Client: The target is a nucleotidyltransferase from unclassified Eubacteriales, possibly just one domain of it.

Target sequence: MNSTIILNTIKKYRNNFIEYGISKIGLFGSYINDSNNEESDIDILIKFEEGKKNFDNYISIKFLLEDIFNKKVDLVDEDCIREELKYSILGSVMYV

Starting nanobody, numbered sequentially along the chain: EVQLVESGGGLVQAGGSLRLSCVASGITDPGRAMAWYRQPPGNERDWVATIGRFRTAYADSVKGRFTVSRDNAKNTLYLQMNSLEPEDTATYYCWDIRSRIWGQGTLVTVSS

Structure prediction before any mutation:
């Protein structure tokens, strides 16, 4: 619903994210900028532990987050951010 | 306790079709994300497909041939496999993403 609720929910499910190899997880985009509406995707930034990055874990986290929030999630890997977007995203992200 | 039981495996000719089922018990949220994996003989488990609340996703090797679906009233996950190839021979497993529980698997053998 709002950024505070989203961040607290991510904290609640921290063990699930760790089991899928997530070392960092944070919120960015419209929910941080107060520009969200009912149709807004939740923009989530993640970083994998060394050696844990693979497509299986990425897919699992994306679908798990959508389960948890009952909303669509735009999941972005910190190591794969396009250079032109890096400054904006990393400057605004709120990590859990 | 989450338990997953796969069924529907067997021997099928190349080009044929087969439908797998996975019955889940111990799940209080029947719409939650579930996946199919497969393990070819002598190889590691490979991701096949995932179904969630808003979308499905498929491995490139099965796109257009396999369809994942579910019946939430029966807590059952399905995998429809069409245009089967010998390379699809594997033990097929369902996987609960939240609990990280595997089923026992069901063997599919595709003969040329």
């Amino acid at each position: 619903m709002n950024s505070t609720i989203i961040l607290n929910t991510i904290k609640k499910y921290r063990n699930n994210f760790i089991e899928y190899g997530i070392s960092k997880i944070g919120l960015f985009g419209s929910y941080i900028n107060d520009s969200n509406n009912e149709e807004s995707d939740i923009d989530i930034l993640i970083k994998f532990e060394e050696g844990k990055k693979n497509f299986d874990n990425y897919i699992s986290i994306k679908f798990l987050l959508e389960d948890i929030f009952n909303k669509k999630v735009d999941l972005v890997d910190e190591d794969c951010i396009r250079e032109e977007l890096k400054y904006s995203i990393l400057g605004s992200v709120m990590y859990v | 306790e989450v338990q997953l039981v796969e069924s529907g495996g067997g021997l099928v000719q190349a080009g044929g079709s087969l439908r797998l089922s996975c019955v889940a018990s111990g799940i209080t949220d029947p719409g939650r994300a579930m996946a199919w994996y497969r393990q070819p003989p002598g190889n590691e488990r490979d991701w096949v497909a995932t179904i969630g609340r808003f979308r499905t996703a498929y491995a490139d090797s099965v796109k257009g041939r396999f369809t994942v679906s579910r019946d939430n009233a029966k807590n059952t996950l399905y995998l429809q496999m069409n245009s089967l190839e010998p390379e699809d021979t594997a033990t097929y497993y369902c996987w609960d993403i939240r609990s990280r529980i595997w089923g026992q698997g069901t063997l599919v053998t595709v003969s040329s």

Consultant: All structures and outcomes here are computed predictions, not experimental measurements.

Client: What happens with R55S and A57P together in the nanobody's CDR2?

Consultant: R55 forms a salt bridge with target E66 and lies against F63 and the similarly charged K62, while A57 rests on target F63. The pair is predicted to be tolerated, with no real change, so the starting design remains our template. S55 only grazes F63, and P57 keeps its contact there. Losing the salt bridge may be offset by removing repulsion from K62.

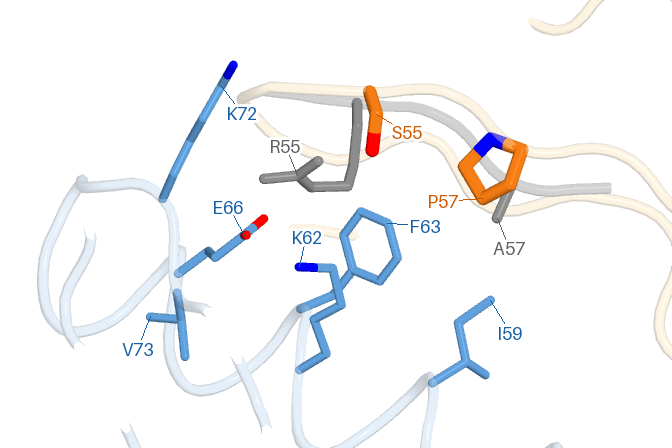
R55S and A57P near target I59, K62, F63 and E66, with old side chains gray, new ones orange and target residues blue. Throughout, dashed lines are the polar contacts of just the one model drawn; some don't hold up in repeat predictions, and the text doesn't count them.

Client: What about G31L in CDR1?

Consultant: G31 makes only glancing contact with target D67. Predicted binding is essentially unchanged, and the template stays. Leucine hardly reaches D67 either, so its extra hydrophobic surface probably finds nothing to bury against.

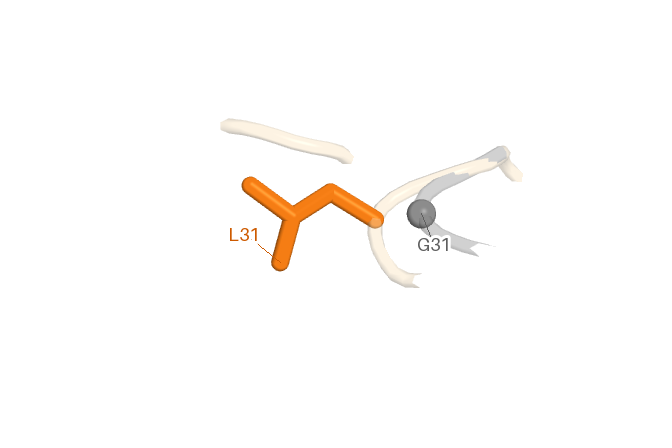
G31L, with no target residue close enough to be drawn.

Client: How does I97T in CDR3 fare?

Consultant: I97 packs against target Y20 and S60, and its backbone hydrogen-bonds to Y20. This mutation is predicted to impair binding and is dropped. T97 keeps its Y20 contacts and touches target L64, but leaves S60. Binder W95 also loses its hold on Y20, and binder A33 its backbone hydrogen bond to target D67. The smaller side chain may fill this space too poorly to support the surrounding contacts.

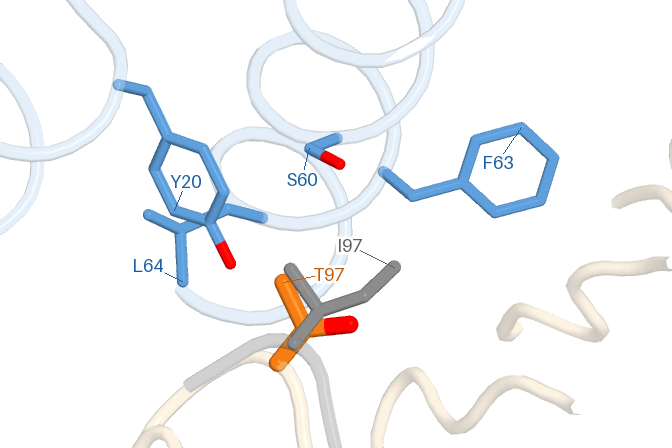
I97T beside target Y20, S60, F63 and L64.

Client: And R100I, also in CDR3?

Consultant: R100 lies against target E19 and Y20 and hydrogen-bonds to the E19 backbone. The mutation is predicted to be advantageous, and it enters the template. I100 gives up that bond and the Y20 contact, packing instead on target N15, N16 and E19. Elsewhere, framework Y37 gains a hydrogen bond to target D56. A compact hydrophobic side chain may settle against this helix more readily than a long, flexible arginine.

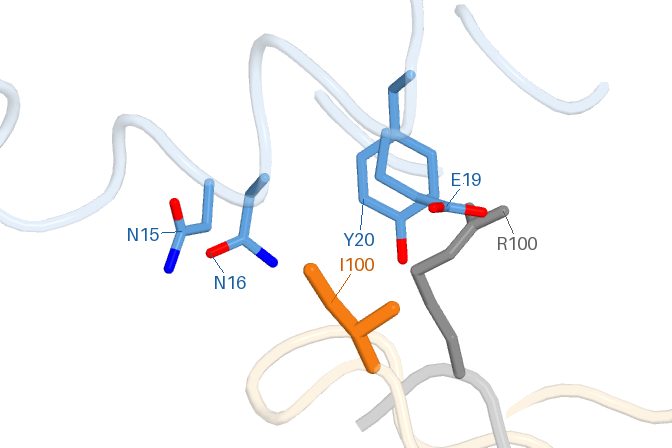
R100I with target N15, N16, E19 and Y20.

Client: What does I97L do on that template?

Consultant: Here I97 touches target Y20, S60 and L64, with backbone hydrogen bonds to N16 and Y20. Leucine is predicted to improve binding, so the template now carries L97 and I100. The backbone bonds remain, but L97 packs only against S60. Binder A33, Y37 and R53 pick up contacts with target D67 or D56. Moving the side chain's branch point outward may let the whole nanobody seat better, since the local contacts alone do not explain the gain.

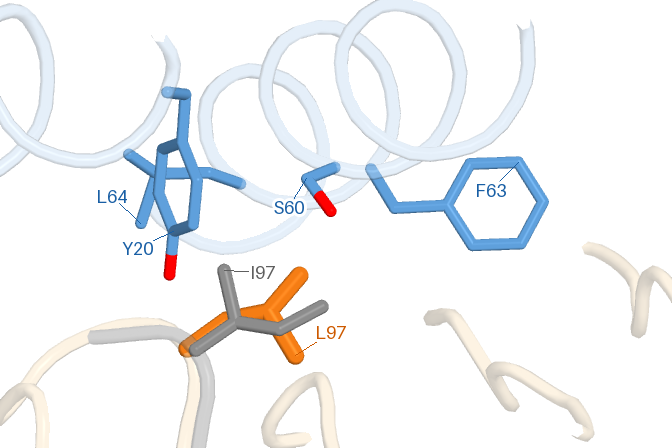
I97L among target Y20, S60, F63 and L64.

Client: What about G31I?

Consultant: The template's G31 still just brushes target D67. Isoleucine is predicted to be tolerated without benefit, and is not kept. It brushes D67 in the same way and nothing else shifts, suggesting that this position lies at the fringe of the interface.

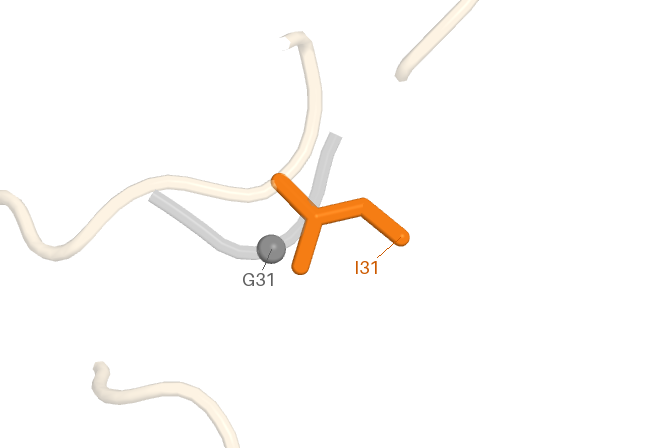
G31I, with no target residue within drawing range.

Client: And a small polar residue there, G31S?

Consultant: Again the glycine has only its faint contact with target D67 to lose. The predicted effect is neutral, so glycine stays. S31 has no lasting contact with the target, and its hydroxyl is probably too distant to find a partner there.

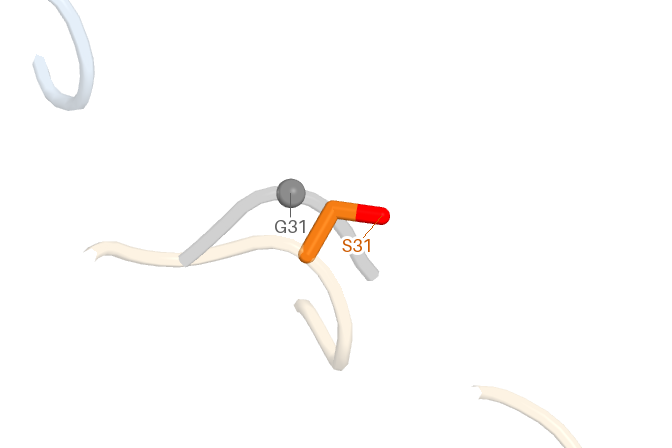
G31S, with no target residue near enough to appear.

Client: What happens with R53Y in CDR2?

Consultant: R53 packs on target D67 and N70, forms a salt bridge with D67, and hydrogen-bonds to N70 and the D67 backbone. Tyrosine is predicted to be tolerated, leaving the template as it is. Y53 retains only the packing on N70, while binder F54 gains contact with N70 and W47 with target I59. The arginine's polar bonds may be worth little overall, as water competes for such partners.

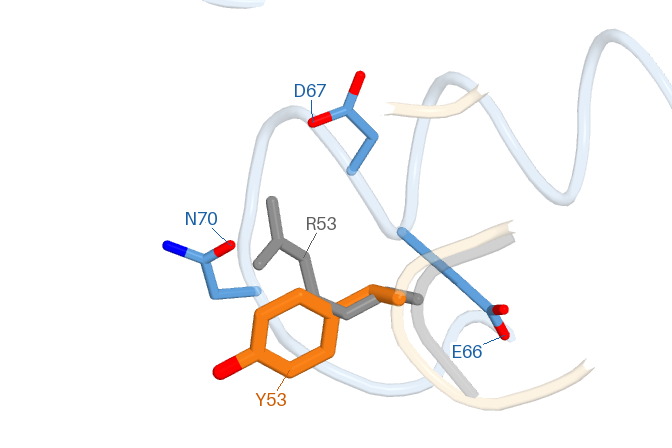
R53Y beside target E66, D67 and N70.

Client: How about its neighbor, with F54Y?

Consultant: F54 rests against target E66 and the loop residues K71 and K72. No appreciable change in binding is predicted, and F54 stays. Tyrosine preserves that packing and adds a hydrogen bond to the K71 backbone. The shared ring probably does the useful work, with the new bond merely replacing one to water.

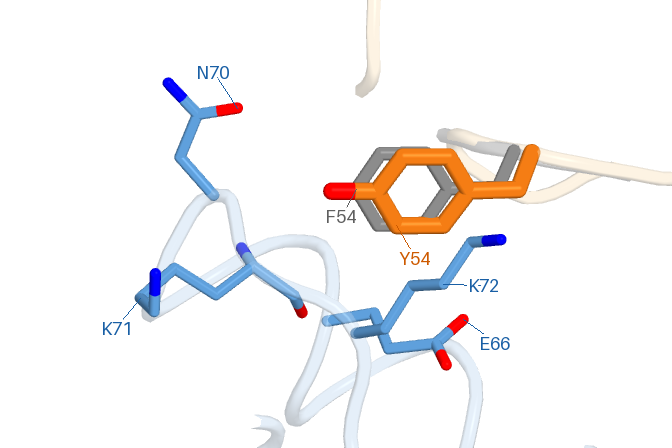
F54Y against target E66, N70, K71 and K72.

Client: What about G52R in CDR2 combined with R98Y in CDR3?

Consultant: G52 scarcely meets target F63. R98 packs on target Y13 and L64, makes a salt bridge with D67 and a hydrogen bond to its backbone, and bonds to N16 through its own backbone. The combination is predicted to be severely damaging and is discarded. R52 gains a salt bridge with target E66. Y98 keeps the Y13, L64 and N16 contacts, adds packing on D67 and I68, and trades the salt bridge for a hydrogen bond. However, binder A33 comes off target F63, Y37 switches its hydrogen bond from target D56 to S60, and binder D46 approaches the similarly charged D56. Added bulk may push the nanobody out of position, though neither mutation can be blamed individually.

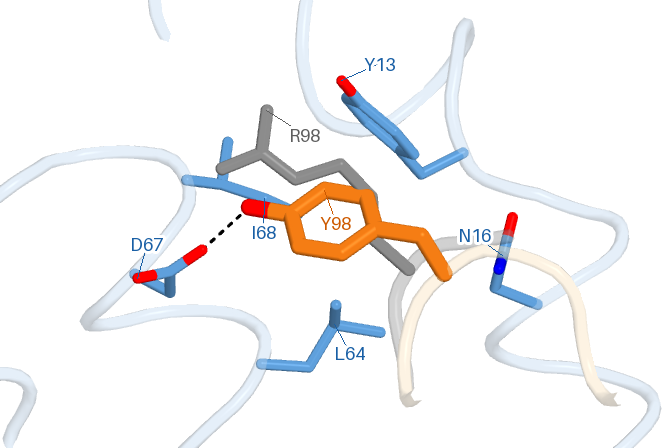
R98Y with target Y13, N16, L64, D67 and I68.

Client: What does G31V do?

Consultant: G31 is only marginally in touch with target D67. Valine is predicted to be tolerated but no better, and is left out. Its contact with D67 is just as faint. As with leucine, isoleucine and serine, the side chain seems too remote to matter.

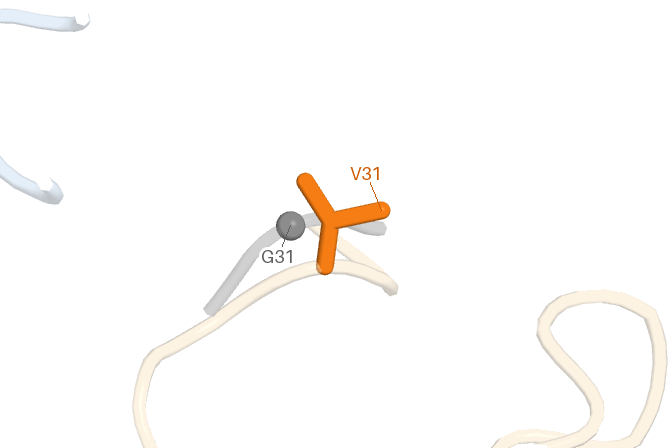
G31V, with no target residue close enough to show.

Client: And T56I in CDR2?

Consultant: T56 skims target F63. Predicted binding holds level, so the template keeps threonine. I56 gets no firmer grip on the ring, which suggests that the position is poorly placed to use a more hydrophobic side chain.

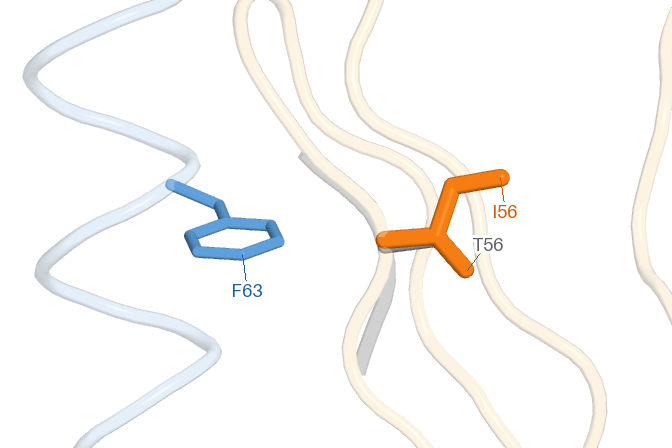
T56I near target F63.

Client: What about A57V next door?

Consultant: In the template, A57 sits against target I59 and F63. The mutation is predicted to be tolerated, with no gain, and is not adopted. V57 touches the same hydrophobic residues. Binder R55 loses its salt bridge with target E66, but also its unfavorable closeness to K62 and K72. This patch seems to accept slightly more bulk without rewarding it.

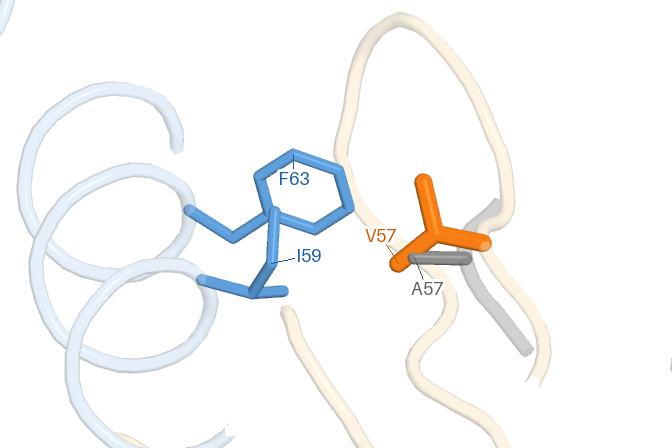
A57V against target I59 and F63.

Client: How do W95N and L97K fare together in CDR3?

Consultant: W95 packs against target E19 and Y20 and hydrogen-bonds to Y20. L97 touches target S60, with backbone bonds to N16 and Y20. Together the mutations are predicted to improve binding, and both join the template. N95 makes no stable target contact. K97 keeps the backbone bonds, packs on Y20 and S60, and hydrogen-bonds to S60. Lysine's long hydrocarbon stem and polar tip plausibly suit this mixed surface, and removing tryptophan may make room, but their contributions cannot be separated.

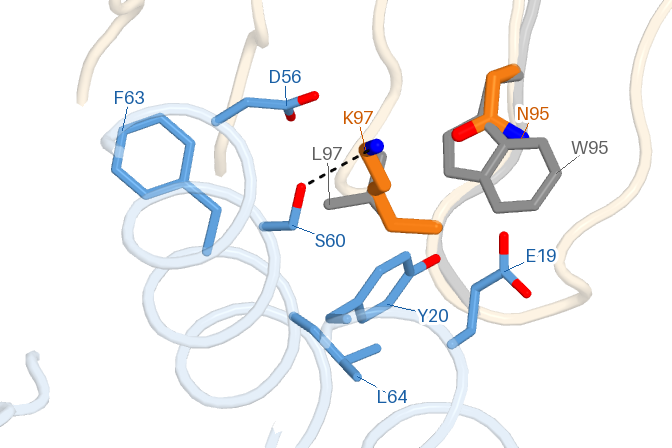
W95N and L97K near target E19, Y20, D56, S60, F63 and L64.

Client: What happens with R98Q?

Consultant: R98 now has its salt bridge with target D67, its packing on Y13 and L64, and its backbone bond to N16. Glutamine is predicted to leave binding about the same, so arginine stays. Q98 loses the salt bridge but keeps the rest, implying that the packing and backbone bond matter more than the charge.

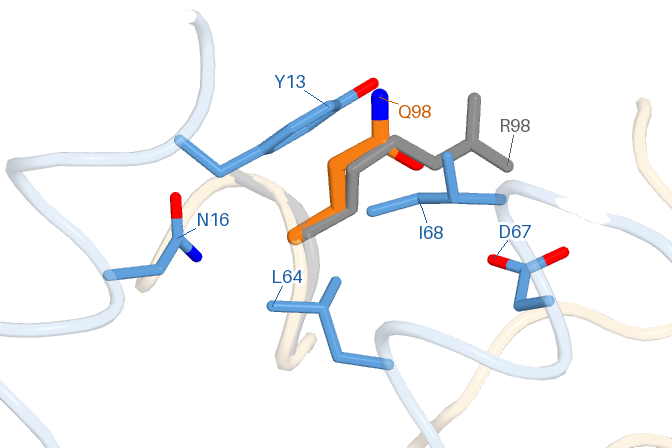
R98Q among target Y13, N16, L64, D67 and I68.

Client: And R53I?

Consultant: R53 hydrogen-bonds to the backbone of target E66 and D67, forms a salt bridge with D67, and both packs on and bonds to N70. Isoleucine is predicted to be tolerated, with no advantage, and the template stands. I53 simply lies against E66 and N70. As with tyrosine, packing at N70 appears able to stand in for the polar network.

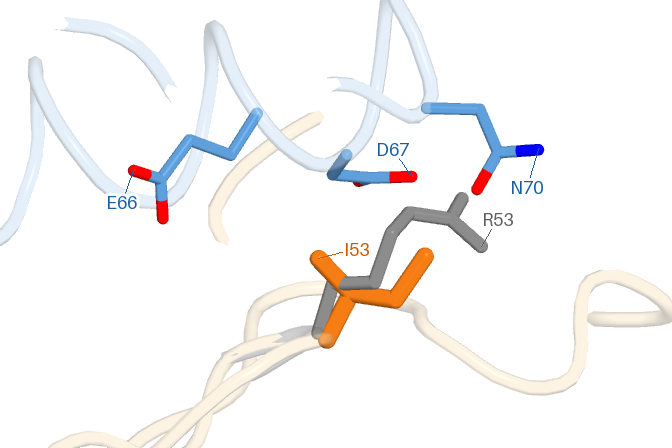
R53I beside target E66, D67 and N70.

Client: Which design is best overall?

Consultant: The template carrying W95N, R100I and K97, which replaces the original isoleucine by way of leucine. It is predicted to bind far better than the starting design, and its modelled interface is confident.

Final sequence: EVQLVESGGGLVQAGGSLRLSCVASGITDPGRAMAWYRQPPGNERDWVATIGRFRTAYADSVKGRFTVSRDNAKNTLYLQMNSLEPEDTATYYCNDKRSIIWGQGTLVTVSS

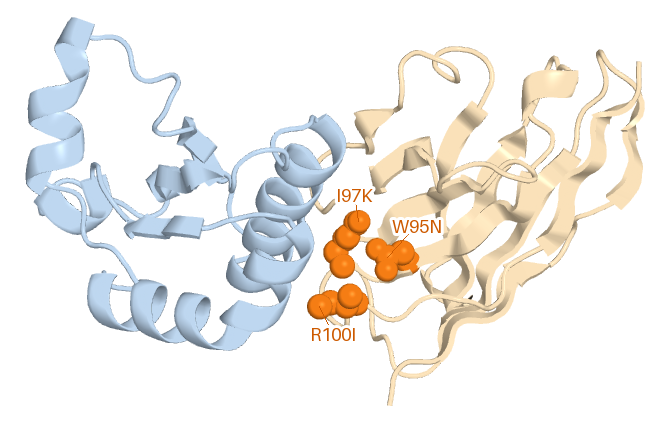
The final complex, with the target pale blue, the binder pale orange and side chains that differ from the start as orange spheres.

Client: So what does this target want from a binder?

Consultant: The predictions favor close packing along its helices. Binder A33, T50 and A57 cover target F63, with the latter two also on I59. Framework W47 meets target F55 and D56, Y37 hydrogen-bonds to D56, and an aromatic ring at binder 54 rests on target E66, K71 and K72. Of these positions, only 54 and 57 are varied here.

The predicted gains come from CDR3. Binder 100 favors hydrophobic isoleucine over arginine against target N16 and E19. Binder 97 favors a side chain that reaches target S60, either leucine or, best, lysine paired with N95, while its backbone bonds to target N16 and Y20. Arginine or glutamine at 98 serves to pack on target Y13 and L64.

Individual salt bridges from binder 53, 55 and 98 look dispensable, and the changes at 31 and 56 offer nothing. The predictions argue against shrinking 97 to threonine and, most strongly, against combining arginine at 52 with tyrosine at 98.